# Editing a minibinder against a plant CHFR-type protein

The target was the E3 ubiquitin-protein ligase CHFR cysteine rich domain-containing protein from Mesangiospermae.

Target sequence: MSRLHDNVHKIFFLIISHKFLQISERTITRIPFITHEMNRHEQDITQRCIAHMEKTVPDVVAEWLRLFNNREIDRSRMPLNHAEMITASTHVCNDCYDKLVGFLLYWFRITLPRNHLPADVAAREDCWYGYACRTQHHNEDHARKRNHVCRPTRGNHHF

Starting binder: MSIRELMRELLEKFEREMKRGSFDFERFLAEVDRFFRKHGPGVSDEELLRLYEEFYDEFHEREAYVYFGDVFERLRRR

Predicted starting complex, target first:
Amino acid sequence: MSRLHDNVHKIFFLIISHKFLQISERTITRIPFITHEMNRHEQDITQRCIAHMEKTVPDVVAEWLRLFNNREIDRSRMPLNHAEMITASTHVCNDCYDKLVGFLLYWFRITLPRNHLPADVAAREDCWYGYACRTQHHNEDHARKRNHVCRPTRGNHHF
Amino acid sequence: MSIRELMRELLEKFEREMKRGSFDFERFLAEVDRFFRKHGPGVSDEELLRLYEEFYDEFHEREAYVYFGDVFERLRRR
């Protein structure tokens, strides 16, 4: 038998054990790139809101992860599949963890009291398509001027 | 059945476990190790590595889909 076969098995075991960690074991230092549909202006606003509260991104993520794990967030309002099966003990890859954090930060943003928002943020009107808006991905002026961290109020009404 | 067909069956089993909440990561690691040690004899080291990489990629995609869906499913929920 080849000694390389034994090494292949051991290497794969180490790789998968390292790449899939429990949600509770993961850390984060910055807002994931995919947050708020990759709208960097909304990400910057979320960072400003967190800083205004004198917290850090890890502080907010840890708090909202606890609420998520304890079923204190209405999971039906989140775009998750099989939401009832996700716990702090669930092993996930980096991409899945970033998606979860993005969903938690969405919830964080929509539950902030209006008087806790910076004045310029509070003044923005909601985009009709909210988080479903595709225009925010290629029109910088639109991406900045309208609030996209909200539910759509108009469906995709194309005939 | 071919190794790849058996791999697909194993991946489908784990996917069902994740959907039902019965997935256990330590058992998953043990079952994957047992599967490839059982079916690896007679396969070159290069092919065995390729099979592991295919399994990892497939598992990664299935896990992401199970927990977070795809873009179209998310868009339909509005």
């Amino acid at each position: 038998m080849s000694r390389l076969h034994d090494n292949v098995h051991k290497i794969f075991f180490l790789i998968i054990s390292h790449k899939f960690l429990q949600i509770s074991e993961r850390t984060i230092t910055r807002i994931p790139f995919i947050t708020h549909e990759m709208n960097r202006h909304e990400q910057d606003i979320t960072q400003r809101c967190i800083a205004h509260m004198e917290k850090t991104v890890p502080d907010v993520v840890a708090e909202w992860l606890r609420l998520f794990n304890n079923r204190e967030i209405d999971r039906s309002r989140m775009p998750l599949n099989h939401a009832e099966m996700i716990t702090a003990s669930t092993h996930v890859c980096n991409d899945c963890y970033d998606k979860l954090v993005g969903f938690l930060l969405y919830w964080f943003r929509i539950t902030l009291p209006r008087n806790h928002l910076p004045a310029d943020v509070a003044a923005r009107e909601d985009c009709w398509y909210g988080y479903a808006c595709r225009t925010q991905h290629h029109n910088e002026d639109h991406a900045r001027k309208r609030n996209h961290v909200c539910r759509p109020t108009r469906g995709n009404h194309h005939f | 059945m071919s190794i790849r067909e058996l791999m697909r069956e194993l991946l489908e089993k784990f996917e069902r476990e994740m959907k039902r909440g019965s997935f256990d990561f330590e058992r998953f690691l043990a079952e994957v190790d047992r599967f490839f040690r059982k079916h690896g004899p007679g396969v070159s080291d290069e092919e065995l590595l390729r099979l592991y990489e295919e399994f990892y990629d497939e598992f990664h995609e299935r896990e992401a889909y199970v927990y977070f869906g795809d873009v179209f499913e998310r868009l339909r929920r509005r």

All structures here were modeled, so every effect on binding is a prediction and none is a measurement.

Mutant 1. The edit K19R replaced the binder's Lys19, which lay in helix 1 against target His82. In the model, K19R seemed to leave affinity intact, and the parent sequence was unchanged. Arginine made a hydrogen bond to His82, and binder Val71 and Phe72 found new contacts. However, binder Val66 left His82 and binder Tyr67 lost its backbone hydrogen bond with target Asn81, so gains and losses may have canceled.

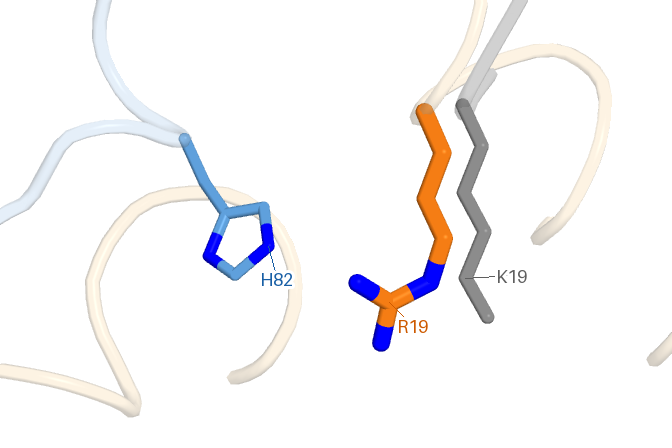
K19R beside target His82, with the old side chain in gray, the new one in orange and target residues in blue. Throughout, dashed lines are the polar contacts of just the one model drawn; the text goes by what most predictions agree on, which may be fewer bonds.

Mutant 2. Y52D altered helix 3, where tyrosine rested on target Val8, His9 and Phe12 and hydrogen-bonded to His9. The predicted effect on binding was strongly unfavorable, and the edit was dropped. The binder could no longer be placed reliably. A short, charged aspartate probably could not cover this largely hydrophobic patch, and burying a charge is costly.

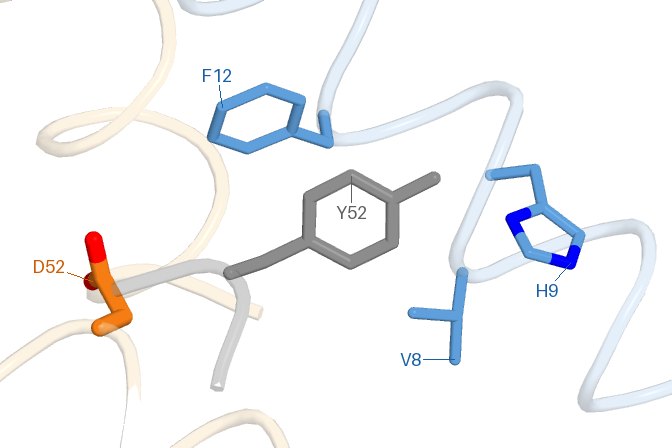
Y52D overlaid on the parent pose, with target Val8, His9 and Phe12.

Mutant 3. H60E replaced a helix 3 histidine that contacted target Cys93 and Asp95. With this edit, affinity was expected to decrease, so His60 stayed. The model gave no dependable arrangement of the complex, leaving no new contacts to explain the loss.

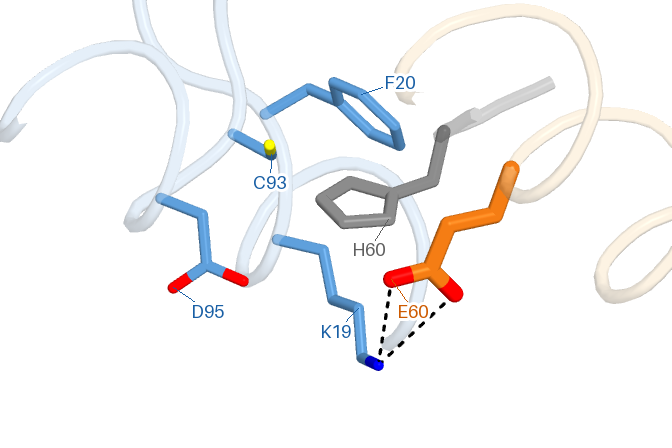
H60E with target Lys19, Phe20, Cys93 and Asp95.

Mutant 4. E63W changed a helix 3 glutamate that lay against target Phe20 and Val92 and accepted a hydrogen bond from the backbone of Cys93. The mutant came out with a predicted affinity loss and was set aside. Its position on the target was uncertain. Tryptophan's rigid double ring may have been too bulky for a space occupied by a slender, flexible side chain.

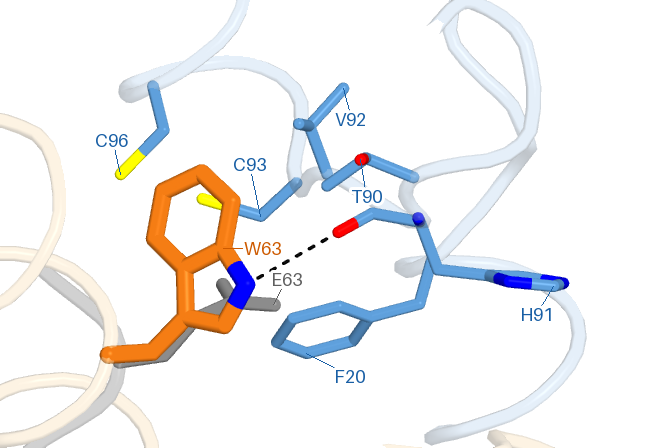
E63W with target Phe20, Thr90, His91, Val92, Cys93 and Cys96.

Mutant 5. R20F replaced a helix 1 arginine that only grazed target Met85. Were R20F adopted, the model suggested, the target would be held about equally tightly, so the parent sequence stood. Phenylalanine made no lasting contact with the target. A hydrophobic ring helps only if it finds a surface to bury, and this position apparently offered none.

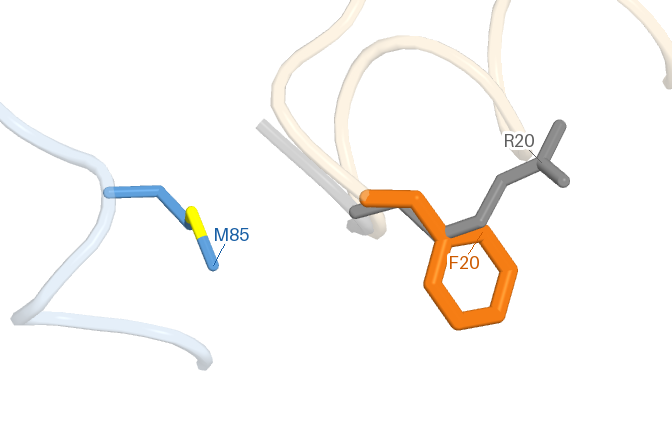
R20F near target Met85.

Mutant 6. E63Y put tyrosine in place of the glutamate touching target Phe20, Val92 and the Cys93 backbone. Introduced into the parent sequence, it produced a loss in predicted binding and was not kept. No trustworthy pose emerged. Although tyrosine can form hydrogen bonds, its ring probably met the same shortage of room as tryptophan.

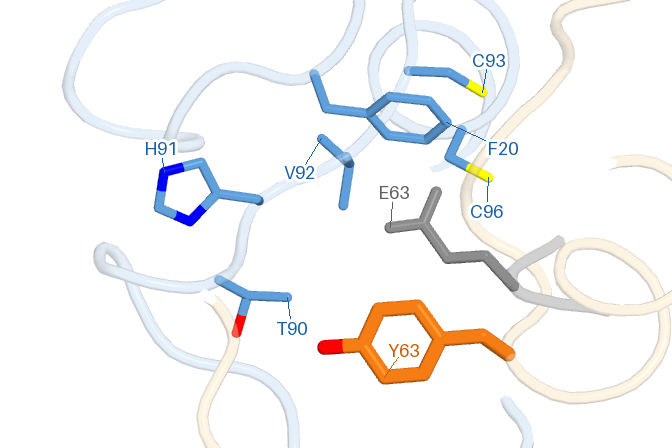
E63Y overlaid on the parent pose, with target Phe20, Val92, Cys93 and their neighbors.

Mutant 7. D33E lengthened a helix 2 aspartate that scarcely reached target His9. In the model, D33E seemed to enhance affinity, and this mutant became the parent sequence. Glutamate settled against His9. Its extra methylene group likely closed the gap while preserving the charge, an example of how reach can matter even when the chemistry stays the same.

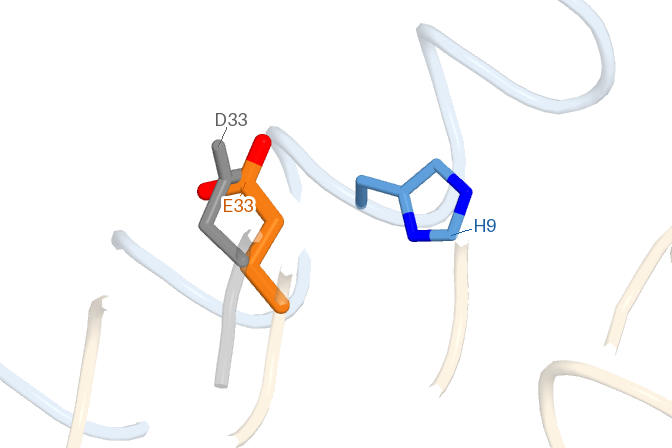
D33E beside target His9.

Mutant 8. E63Y was tried on the new parent sequence, in which binder Glu63 still lay against target Phe20 and Val92. Its computed effect on binding was strongly unfavorable, and it was discarded. Again the binder had no well-defined placement. Seeing a loss in both backgrounds supported the idea that the ring itself fitted poorly.

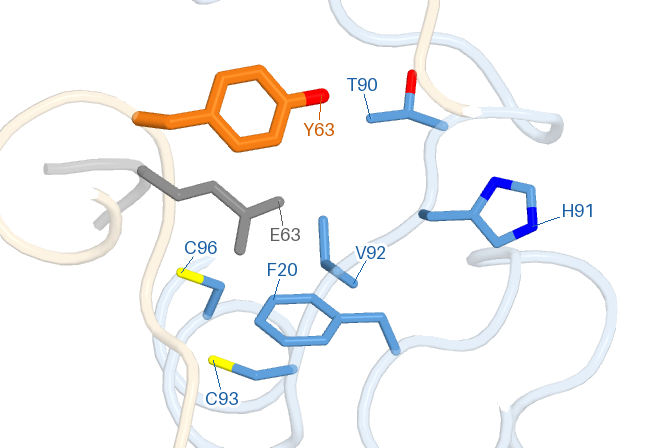
E63Y overlaid on the parent pose, with target Phe20, His91, Val92 and nearby residues.

Mutant 9. Y52M replaced the tyrosine that covered target Val8, His9 and Phe12 and hydrogen-bonded to His9. With methionine there, affinity was expected to fall, so tyrosine was retained. Met52 still touched Val8 and Phe12 but lost His9 altogether. Among other shifts, binder Arg37 gained a hydrogen bond to His9 but gave up its salt bridge with target Asp6. Together with Y52D, this suggested that the site wanted both tyrosine's broad ring and its polar tip.

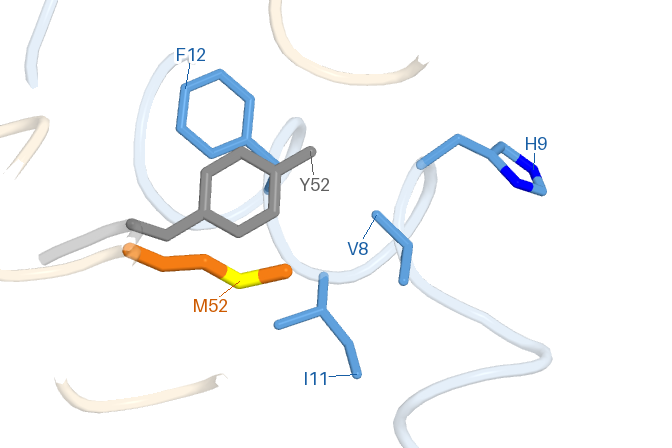
Y52M with target Val8, His9, Ile11 and Phe12.

Mutant 10. F68M changed a helix 3 phenylalanine nestled among target Ile86, Cys96, Lys99 and Leu100. Predicted affinity was roughly at parity, and the edit was not carried forward. Methionine kept all of these partners except Ile86, while contacts along binder helix 2 shifted. A flexible hydrophobic side chain apparently filled this site about as well as a ring.

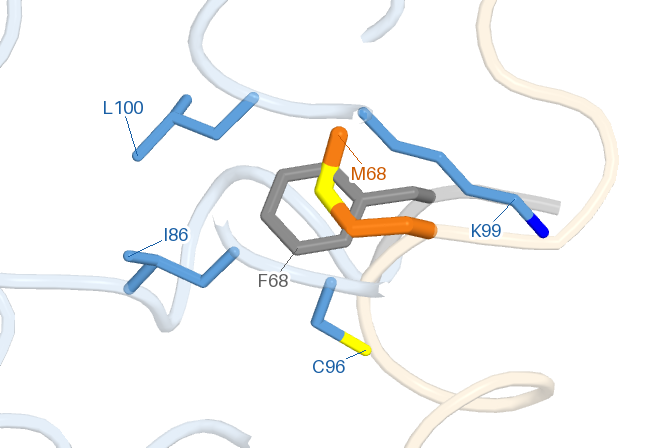
F68M among target Ile86, Cys96, Lys99 and Leu100.

Mutant 11. R78I replaced the binder's last residue, which only brushed target Asn156 and His158. Had it been adopted, the target would have been held about as tightly, by prediction, so the parent sequence stayed. Isoleucine lay against target Tyr131, and binder Phe28 gained contact with target Ile16. Chain ends tend to be mobile, which may be why a new contact there added little.

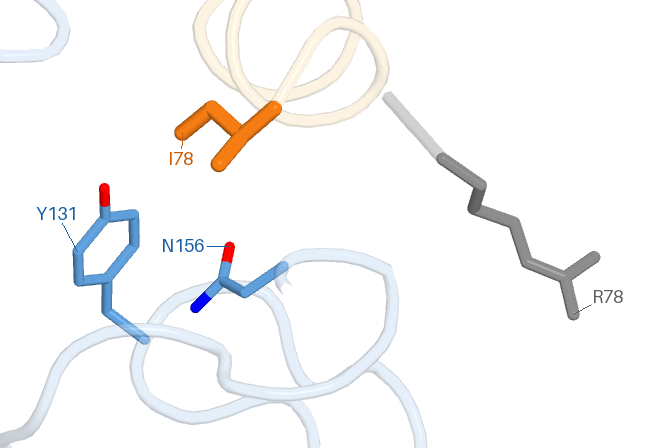
R78I near target Tyr131 and Asn156, with the parent binder overlaid on the mutant's pose.

Mutant 12. E63F substituted phenylalanine for the glutamate beside target Phe20 and Val92. In the parent sequence, it produced a large loss in computed binding and was rejected. The complex had no reliable geometry. Since phenylalanine lacks tyrosine's hydroxyl, the shared difficulty was probably aromatic bulk, even with hydrophobic neighbors on the target.

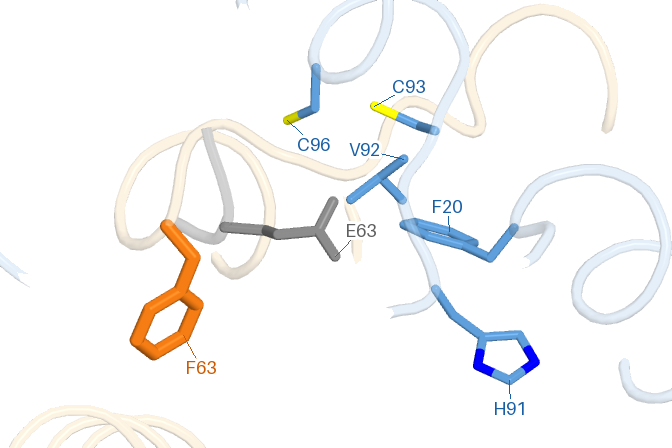
E63F overlaid on the parent pose, with target Phe20, His91, Val92, Cys93 and Cys96.

Mutant 13. F25L altered helix 2, where phenylalanine spanned target Ile16, Phe20 and His91. The edit seemed to diminish modeled affinity and was dropped. Leucine kept Phe20 and His91 but no longer reached Ile16, and binder Val66 lost touch with target His82. The smaller side chain likely left part of this hydrophobic surface uncovered.

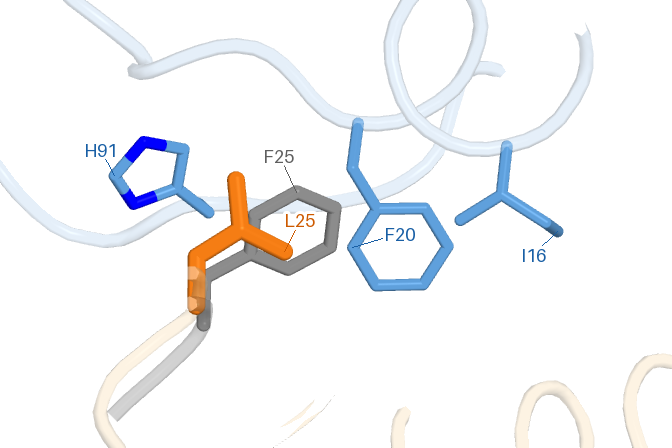
F25L with target Ile16, Phe20 and His91.

Mutant 14. H60E was tried again, now alongside D33E. Here binder His60 contacted target Cys93 and Asp95 and hydrogen-bonded to Asp95. The predicted effect on binding was favorable, and the edit joined the parent sequence. Glutamate formed a salt bridge with target Lys19 and lay against Phe20 and Cys93, so pairing with a positive charge may have helped. Yet the same edit had been predicted to weaken binding in mutant 3, and the contacts did not explain the reversal. The benefit may have depended on the background, or reflected uncertainty in the modeling.

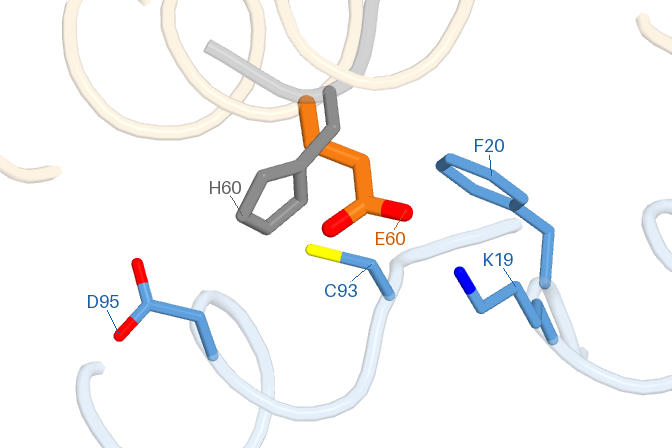
H60E among target Lys19, Phe20, Cys93 and Asp95.

Mutant 15. L75E replaced a helix 4 leucine resting on target Tyr131 and Ala132. With this edit, affinity was expected to stay about level, and leucine was kept. The glutamate sat near target Glu37, a pairing of like charges that would ordinarily repel. The contacts did not show why this was tolerated, though the end of the helix may have been free to adjust.

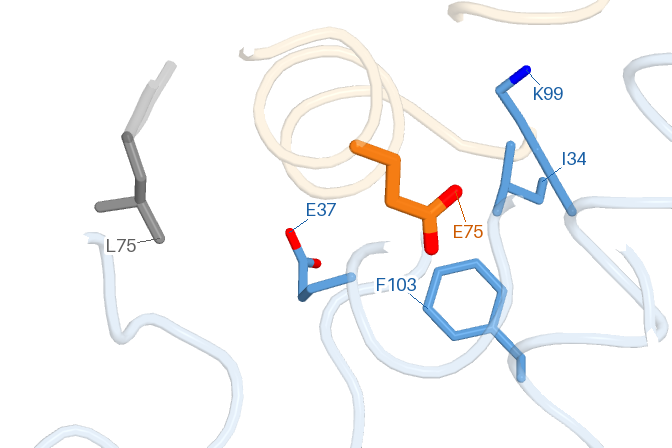
L75E with target Ile34, Glu37, Lys99 and Phe103, the parent binder overlaid on the mutant's pose.

Mutant 16. E63M replaced the glutamate that now touched target Phe20, Val92 and Cys96 and hydrogen-bonded to the Cys93 backbone. The mutant showed near parity in predicted affinity, so Glu63 remained. Methionine preserved the packing without the hydrogen bond, while binder Phe25 gained target Ile16 and binder Arg74 gained target Leu80. Set against the aromatic edits, this suggested that a slim, flexible shape mattered more at position 63 than charge.

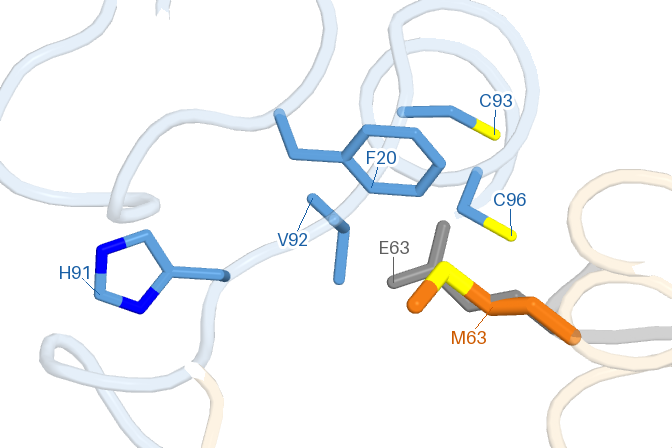
E63M with target Phe20, His91, Val92, Cys93 and Cys96.

Mutant 17. L29K changed a helix 2 leucine that lay across target Phe13 and Ile16. With L29K adopted, the target was predicted to be held more tightly, and the mutant became the parent sequence. Lysine kept only Phe13, presumably through its hydrocarbon stem. Nearby, binder Phe23 gained target Phe20, and binder Phe25 gained target Ile16 and Ser17. Binder Leu49 and Glu53 lost target Phe12, and the salt bridge from binder Glu60 to target Lys19 disappeared. The gain may therefore have come from a resettling of the neighboring rings more than from lysine's own contact.

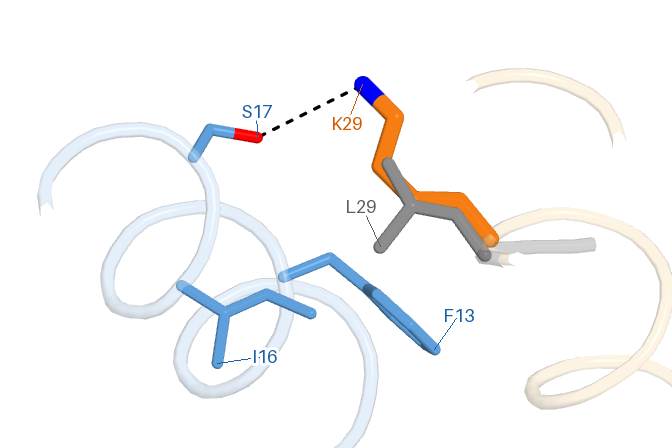
L29K with target Phe13, Ile16 and Ser17.

Mutant 18. F28P replaced a helix 2 phenylalanine that only skimmed target Ile16. Introduced into the parent sequence, it produced a large loss in predicted binding and was discarded. No convincing pose was found. Proline lacks the backbone hydrogen that a helix needs, so it probably distorted helix 2, and removing the ring may also have loosened the binder's core.

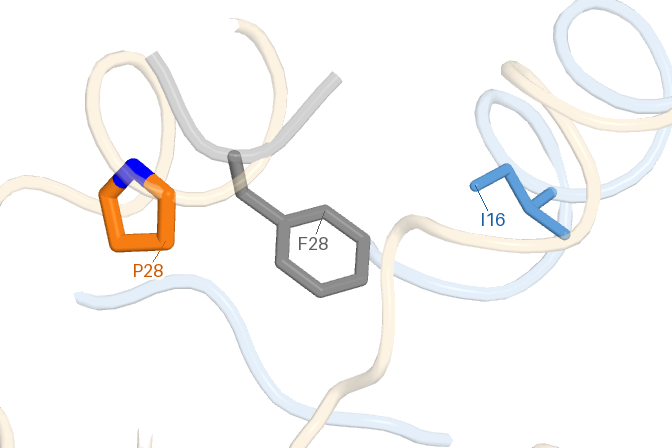
F28P overlaid on the parent pose, with target Ile16.

The best design overall was mutant 17, carrying L29K/D33E/H60E. It was predicted to bind far better than the starting binder, and its interface was modeled with confidence.

Final binder: MSIRELMRELLEKFEREMKRGSFDFERFKAEVERFFRKHGPGVSDEELLRLYEEFYDEFEEREAYVYFGDVFERLRRR

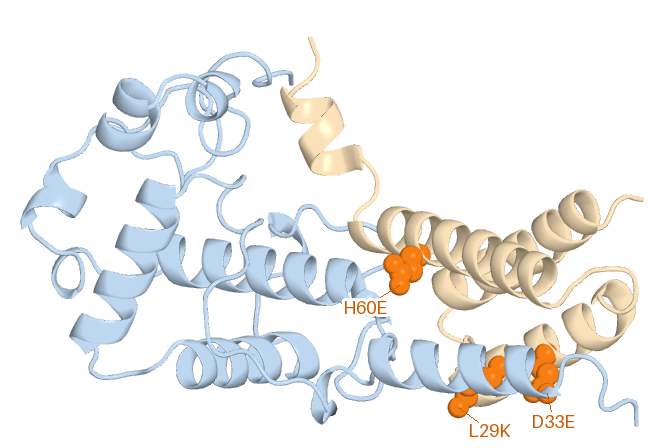
The whole final complex, with the target in pale blue, the binder in pale orange and side chains that differ from the start as orange spheres.

The predictions favored a binder that covered the target's helical face at Val8, His9, Phe12, Phe13 and Ile16, along with neighboring Phe20. Tyrosine suited binder position 52, where it combined packing with a hydrogen bond to His9, and phenylalanine suited position 25 better than leucine. Glutamate at 33 and lysine at 29 were favored along the same face. Binder Arg37, paired with target Asp6, and Tyr56, against target Phe12 and Ile16, also belonged to the interface but were never edited.

Near target Val92, Cys93 and Cys96, the models preferred a slender side chain at binder position 63, either glutamate or methionine. Glutamate at 60 was favored only after D33E, and its salt bridge did not persist. Position 68 accepted phenylalanine or methionine against target Lys99 and Leu100, while edits at binder positions 19, 20, 75 and 78 made little predicted difference. The predictions argued against aromatic rings at 63, aspartate or methionine at 52, leucine at 25 and proline at 28 within helix 2.